The surface covered by this minibinder combined helices, strands and loops, and mixed hydrophobic patches with many basic side chains. It belonged to a DUF3284 domain-containing protein from unclassified Candidatus Arthromitus.

Target sequence: MIEIKERLNVSAKDFFSKIEESVIYDIEQSMGKKMVVSDIRNGFKYTKNLKNKLGGRGEVEVVITHFASPKMYSANFKSASGVNTICYIIDEIDDENIDVIYKEEFVGKTGTANLNFKIMNFFYKKRSRKRASKRIRYIESYIKSNKE

Starting binder, 82 residues: EETEEEKEEKKEKKKLFASSIFNYSLEDLLLFQALVDLADKALKNKKGKKKALKILEKLLKEEDDEDVKKFIRFLIPQIINN

Folding the sequences together gives this model.
């Protein structure tokens, strides 16, 4: 499991709106039908396909487990290899300052005693922390650039 | 006032942002899992070792991320030595 916390200079509403946009886009691309935020409920499911750099493709079932604007978003991503869970928790400091807590966990179906899986988890977690922090900072920059 | 070119660039940037917020984490996980699967198959079946090494060496040359590179560098000697 990884967990990071970032202090941002944007409102909770603005940050969560970017999560909403990304979720709506992802669902519309996967299902081919138009969505609005009010259609999203706890337990909402959809399926998508992902491609990796090796050219492999994987079907992923997404279950949105918590959608509570502007405080919390969480989802499970089920694949043949296991379940990846993500969670964004947004704590309001004031109207323009928040703490964003990002959590991610992967529970694999195979190779839990395999040394390659253990070493994979070490490097995966290290990369995932760096990319999650960068992503959260990018969201902050994107919000600020759109307001200018 | 935005030009048509500026509007198209902003639209494309917004599209890239929306597609990436969740996919990066899953794409990374799928990549790392695919690397383990490749190495494990090569370790179990000697026929596939040469092909597996070729794929890993190509990815090592193309990859910019040091953590992915380090993991590939961890896998290669295992395939060669076993």
């Amino acid at each position: 499991m990884i967990e990071i916390k970032e202090r941002l200079n944007v409102s909770a509403k603005d940050f969560f709106s970017k999560i909403e946009e990304s979720v709506i886009y992802d669902i519309e691309q996967s299902m081919g039908k138009k969505m609005v935020v009010s259609d999203i409920r706890n337990g909402f499911k959809y399926t998508k396909n992902l491609k990796n750099k090796l050219g492999g493709r994987g079907e992923v079932e997404v279950v949105i487990t918590h959608f509570a604007s502007p405080k919390m978003y969480s989802a499970n991503f089920k694949s043949a290899s296991g379940v990846n869970t993500i969670c964004y928790i947004i704590d309001e400091i004031d109207d323009e300052n928040i703490d964003v807590i990002y959590k991610e966990e992967f529970v694999g179906k195979t190779g839990t005693a395999n040394l390659n899986f253990k070493i994979m988890n070490f490097f995966y977690k290290k990369r995932s922390r760096k990319r999650a922090s960068k992503r959260i900072r990018y969201i902050e920059s994107y919000i600020k650039s759109n307001k200018e | 006032e935005e030009t048509e070119e500026e509007k198209e660039e902003k639209k494309e940037k917004k599209k890239l942002f929306a597609s990436s917020i969740f996919n990066y984490s899953l794409e990374d996980l799928l990549l790392f899992q695919a690397l383990v699967d490749l190495a494990d198959k090569a370790l179990k079946n000697k026929k596939g070792k040469k092909k597996a090494l070729k794929i890993l060496e190509k990815l090592l040359k193309e990859e910019d991320d040091e953590d992915v590179k380090k993991f590939i560098r961890f896998l290669i000697p295992q395939i060669i030595n076993n």

All structures and binding effects here were computed, so none should be taken as an experimental result. Each mutant was compared with the parent sequence, meaning the best design up to that point.

The V36L/D67Y mutant was predicted to bind better than the starting design. In binder helix 1, Leu36 kept valine's contacts with target Asn116 and Met120 and also reached Phe117. In helix 3, Tyr67 gave up aspartate's salt bridges to target Lys126 and Lys130 but still lay against Phe123, Lys126 and Arg127. More nonpolar contact may have outweighed the lost charge pairs. Both mutations were kept.

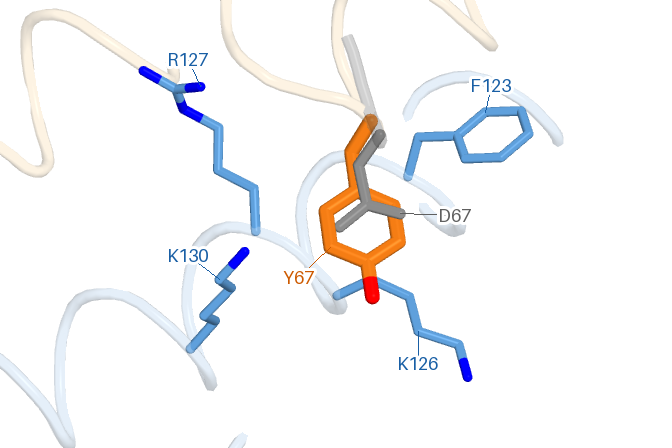
D67Y beside target Phe123, Lys126, Arg127 and Lys130, with the old side chain gray, the new one orange and target residues blue. These views use one predicted model apiece and draw its polar contacts as dashes; the text counts only contacts that most of the models share.

With L26I/L31Y, modelled target engagement improved. In helix 1, Ile26 retained target Leu50 and Phe77 and added Val60, suggesting that its branched shape suited these hydrophobic strand residues. Tyr31 touched target Lys53, as leucine had. Nearby, binder Ser25 gained a backbone hydrogen bond to target Tyr124. This became the parent sequence.

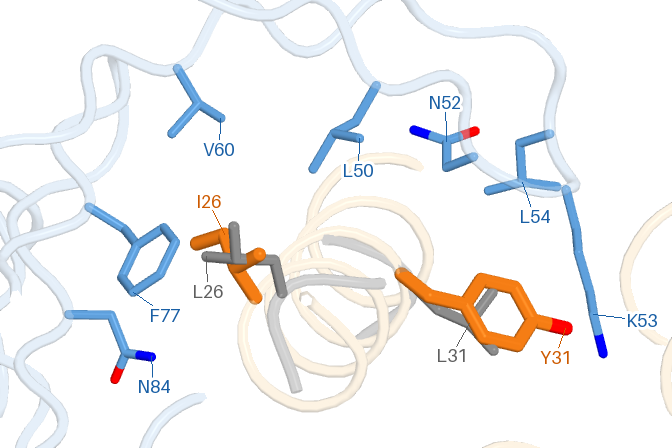
L26I and L31Y near target Leu50, Lys53, Val60 and Phe77.

For Y24R/F32Y, predicted affinity went down. Tyr24 had rested on target Arg131, whereas Arg24 found no steady partner, perhaps because like charges repelled. Tyr32 kept phenylalanine's contacts with target Met120, Phe123, Tyr124 and Arg127, but brought a hydroxyl into a largely nonpolar patch. The binder also shifted position, and neither mutation was kept.

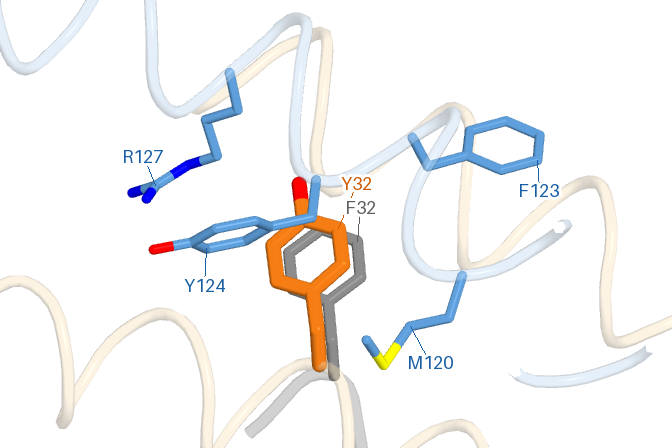
F32Y among target Met120, Phe123, Tyr124 and Arg127.

Taken as a pair, A18Y/Y67L appeared to disfavor binding in the model. Alanine 18 in helix 1 had touched only target Tyr25; tyrosine also reached Ser22 and hydrogen bonded to Glu21. Leu67, however, lost target Phe123, and the binder's Ser25 lost its backbone bond. Those losses may have outweighed the gains, and the pair was dropped.

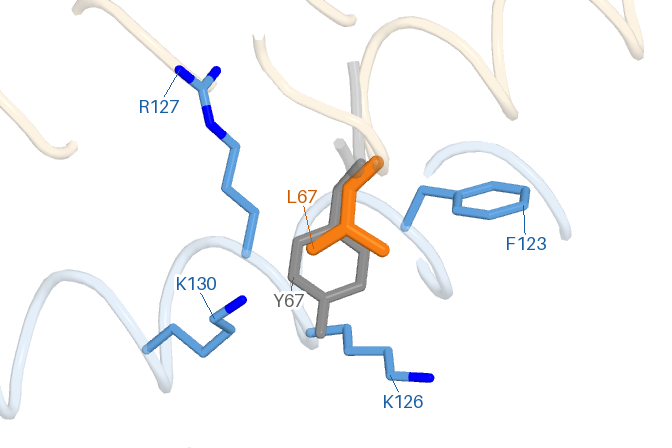
Y67L beside target Phe123, Lys126, Arg127 and Lys130.

Set against the parent sequence, N23D/S25A/Q33F was predicted to be an equivalent binder. Asp23 formed a salt bridge with target Lys48 but sat close to the like-charged Asp26, so the effects may have cancelled. Ala25 preserved the backbone bond to target Tyr124. Phe33 traded glutamine's hydrogen bond to target Ser81 for wider packing that included Phe106 and Phe117. The parent sequence stayed.

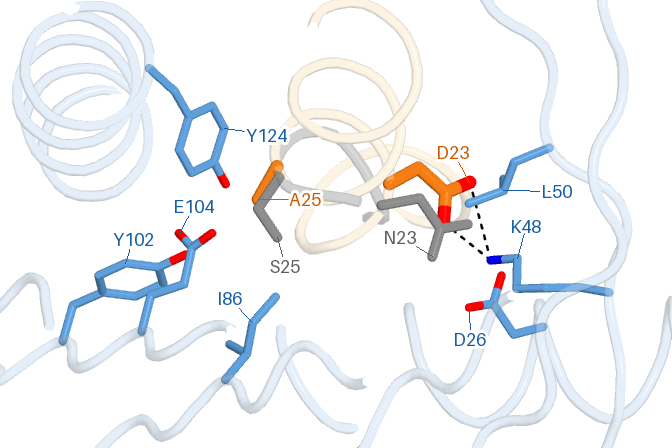
S25A and N23D near target Asp26, Lys48, Glu104 and Tyr124.

The binder next received S25L/E27M/L38F, and predicted binding declined. Leu25 reached target Ile86 but lost the backbone bond to Tyr124 that both serine and alanine had allowed, hinting that this position needed a small residue. Met27 touched target Leu50 as glutamate had, and Phe38 settled against Leu54, which leucine had only grazed. All three were discarded.

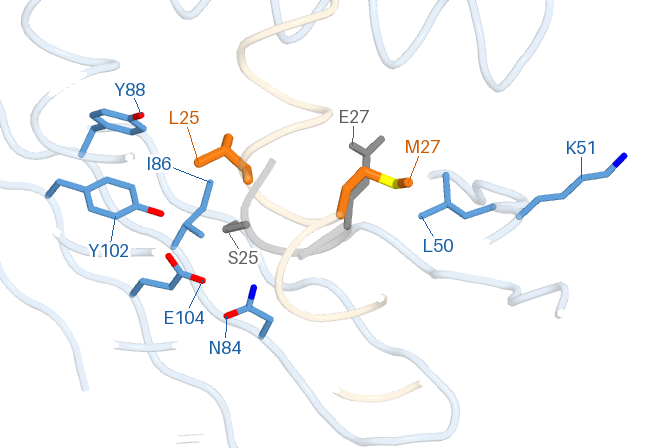
S25L and E27M near target Leu50, Ile86 and Glu104.

The V68T mutant was a better predicted binder than the parent sequence. Valine in helix 3 had simply leaned on target Arg127, whereas threonine, nearly the same shape, hydrogen bonded to it. Binder Asp65 also gained a salt bridge to target Lys130. As a lone mutation, V68T earned the credit, probably by giving the arginine a polar partner, and it was carried forward.

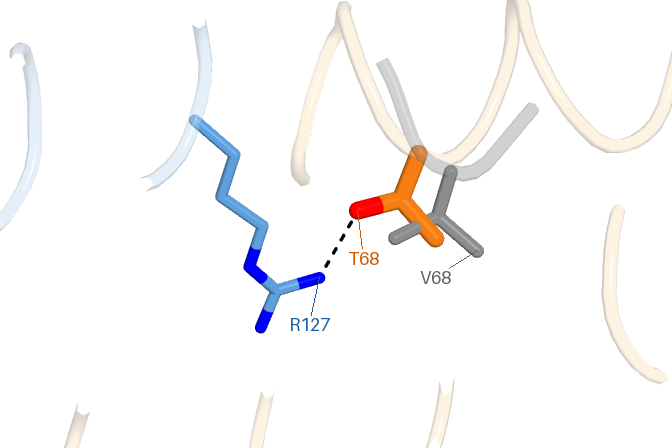
V68T beside target Arg127.

The effect of L29F/L36S on modelled engagement was about neutral. In helix 1, Phe29 added target Met120 to leucine's contacts with Asn84, Phe106 and Tyr124. Ser36 lost target Asn116 and Phe117 and only brushed Met120. Either the changes offset each other or neither mattered much, and the parent sequence was retained.

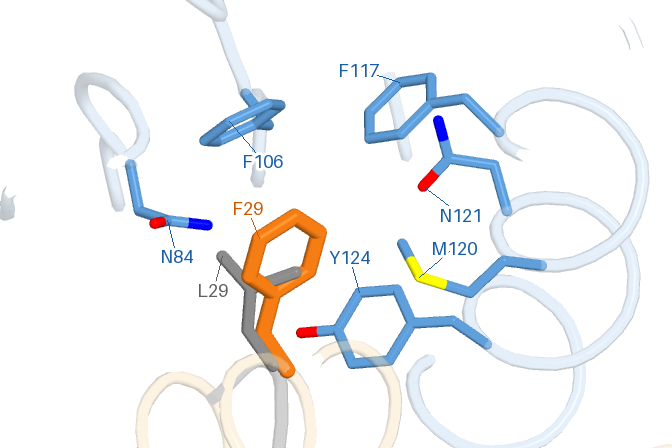
L29F among target Asn84, Phe106, Met120 and Tyr124.

For E63N/L75F, predicted affinity fell. Glu63, in a binder loop, had formed salt bridges with target Lys53 and Arg127, and neutral asparagine scarcely reached either. The bridge from binder Asp65 to target Lys130 went too. Firmer contact between Phe75 and target Asn116 apparently did not make up for the lost charge pairing, and the mutant was set aside.

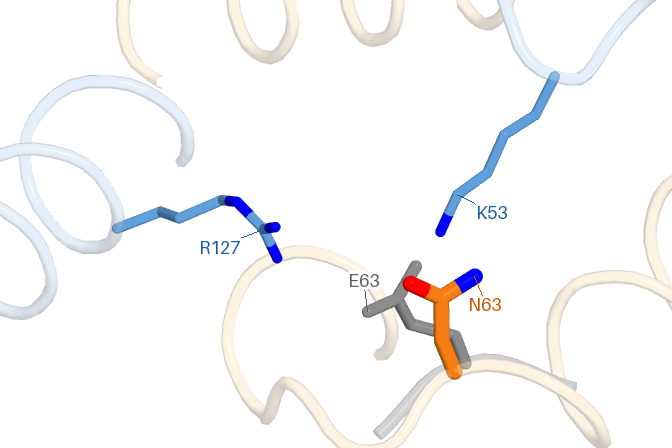
E63N near target Lys53 and Arg127.

Together, L59F/D65T/Y67L appeared to disfavor binding severely in the prediction. In the parent sequence, Leu59 in helix 2 had touched target Leu54, Asp65 had paired with Lys130, and Tyr67 had covered Phe123, Lys126, Arg127 and Lys130. The mutant could not be placed reliably on the target, so there were no new contacts to interpret. Losing an acid and a ring at this basic patch was a plausible cause. Nothing was kept.

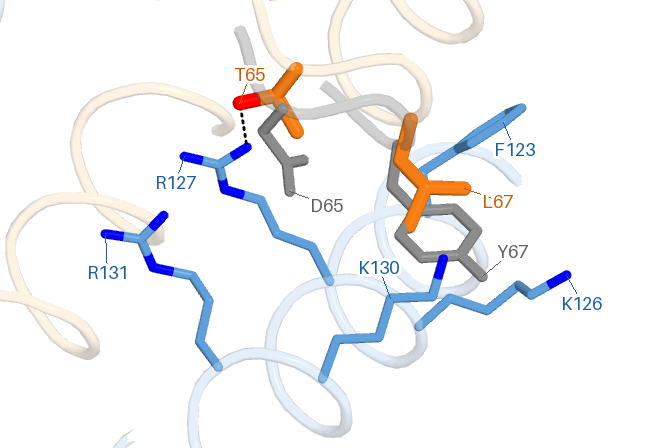
Y67L and D65T with target Phe123, Lys126, Arg127 and Lys130.

Compared with the parent sequence, Y24F/L29F was expected to bind about equally well. Phe24 lost tyrosine's hydrogen bond to target Arg131 and its contact with Arg135, but still lay against Arg131, suggesting that the ring mattered more than the hydroxyl. Phe29 again added target Met120 without an overall gain. Neither was adopted.

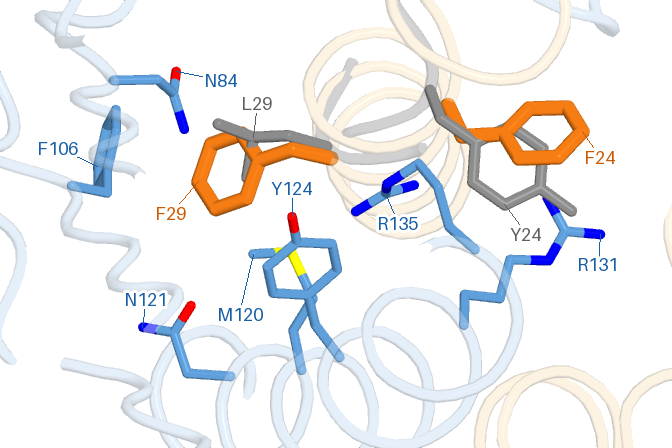
L29F and Y24F near target Phe106, Met120, Tyr124 and Arg131.

A single change, F22L, left predicted binding essentially unchanged. Leu22 in helix 1 lost target Phe77 but held on to Ser22, Val23, Asp26 and Tyr73. An aromatic ring therefore seemed unnecessary here, though the parent sequence kept its phenylalanine.

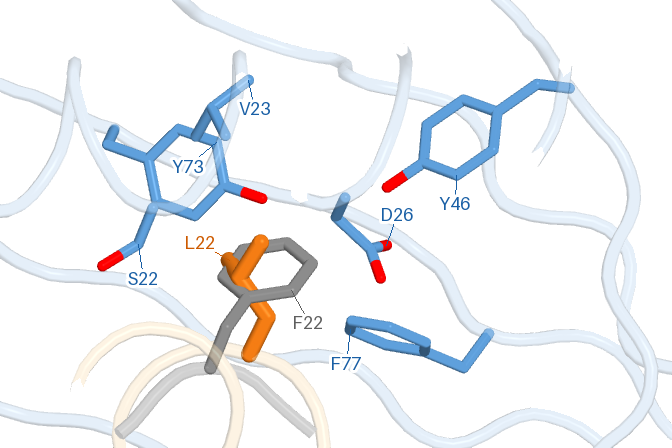
F22L among target Ser22, Val23, Asp26, Tyr73 and Phe77.

The Q33L/L59A/F74Y mutant was modelled as a better binder than the parent sequence. Leu33 exchanged the hydrogen bond to target Ser81 for packing on Phe106, while keeping Met120. Ala59 let go of target Leu54, which binder Tyr31 and Leu35 now touched. In helix 3, Tyr74 retained target Asn116 and Ile119 and added a hydrogen bond to Asn116. Better matching of polar and nonpolar partners may have helped, and all three went forward.

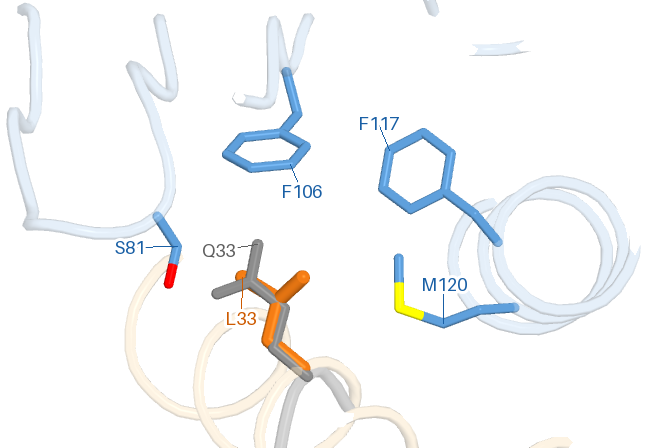
Q33L near target Ser81, Phe106, Phe117 and Met120.

With K14R/A18L/F22I/K70G, predicted engagement improved. Lys14 had rested on target Tyr142; arginine hydrogen bonded to it and formed a salt bridge with Glu21. Leu18 extended from target Tyr25 to Glu21 and Ser22, with a backbone bond to the serine. Ile22 kept phenylalanine's contacts and added target Asp26, while Gly70 largely withdrew from Phe123. The gain plausibly came from helix 1, though no mutation was tested alone. This became the parent sequence.

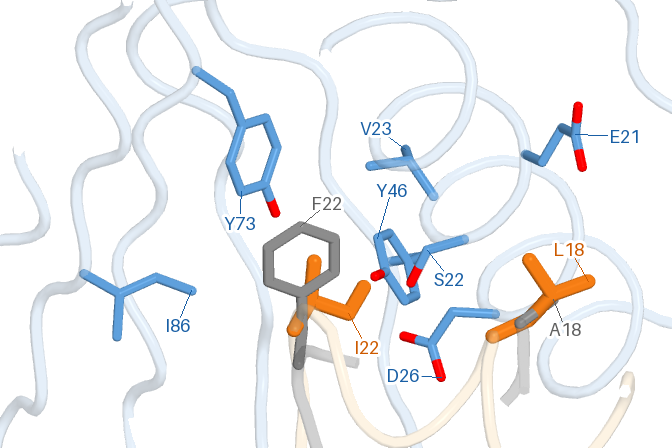
F22I and A18L near target Glu21, Ser22, Val23, Asp26, Tyr73 and Ile86.

For R14E/K15E/D28E/F71I, computed affinity dropped. Glu14 kept the bond to target Tyr142 but faced Glu21 with a like charge, while Glu15 touched Tyr25 as lysine had. Asp28 had bridged target Arg127 and Arg131, and glutamate held only Arg127. Ile71 kept target Met120 and Phe123 but swapped Ile119 for Tyr124. Poorer charge matching was a likely contributor, and the mutant was rejected.

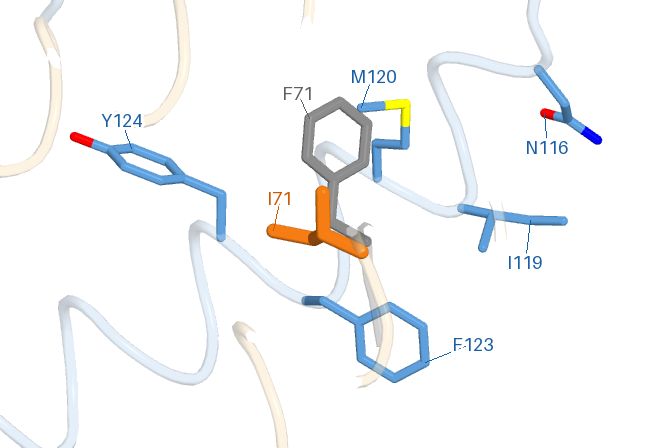
F71I among target Ile119, Met120, Phe123 and Tyr124.

As a group, E27R/D28K/Y67E/F71V appeared to disfavor binding strongly in the model. Arg27 made firmer contact with target Leu50, but Lys28 lost both arginine salt bridges and had no stable partner. Glu67 and Val71 each retained only target Phe123, giving up the basic residues and the Ile119 and Met120 contacts, respectively. Charge reversal and the loss of two rings probably compounded each other. None was kept.

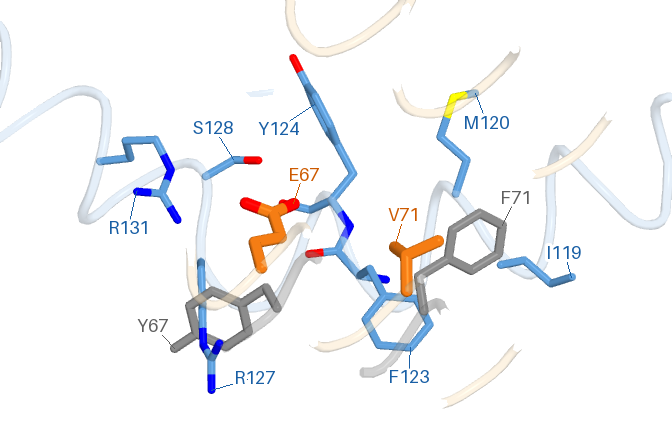
Y67E and F71V near target Ile119, Met120, Phe123 and Arg127.

The best design overall was thus K14R/A18L/F22I/L26I/L31Y/Q33L/V36L/L59A/D67Y/V68T/K70G/F74Y. It was predicted to bind far better than the starting design, with a confidently modelled interface.

Final binder: EETEEEKEEKKEKRKLFLSSIINYSIEDLLYFLALLDLADKALKNKKGKKKALKILEKALKEEDDEYTKGFIRYLIPQIINN

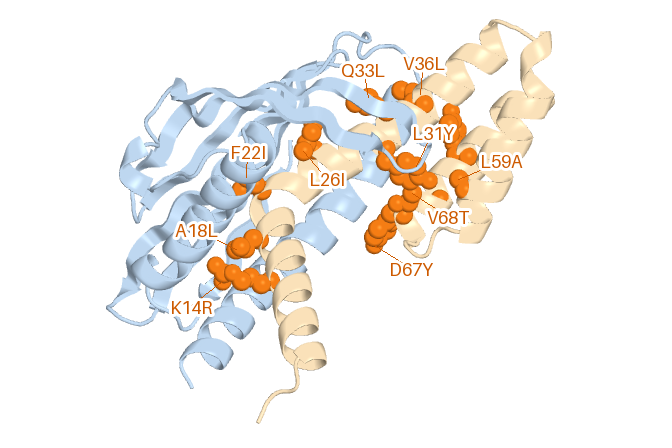
The final complex, with the target pale blue, the binder pale orange and side chains that differ from the start as orange spheres.

Since most mutations came in groups, the lessons were largely inferences. The predictions favored a hydrophobic helix 1: Phe17 and Ile21 against target Ile139, Leu18 against Tyr25, a sizeable nonpolar residue at 22 against Val23 and Tyr73, and Ile26 against Leu50 and Phe77. Binder Leu29, Phe32, Leu33 and Leu36, joined by Phe71 from helix 3, covered the patch around target Phe106, Met120, Phe123 and Tyr124.

At the target's basic patch of Arg127, Lys130 and Arg131, the predictions favored binder Asp28, Glu63 and Asp65, the hydroxyl of Thr68, and aromatic rings at 24 and 67. At the edges, they favored Arg14 opposite target Glu21 and Tyr74 opposite Asn116. The changes to avoid, all seen in mutants predicted to bind worse, were positive charge at binder positions 24 or 28, an acid at 14, bulk at 25, loss of the loop acids, and smaller side chains in place of the rings at 67 and 71.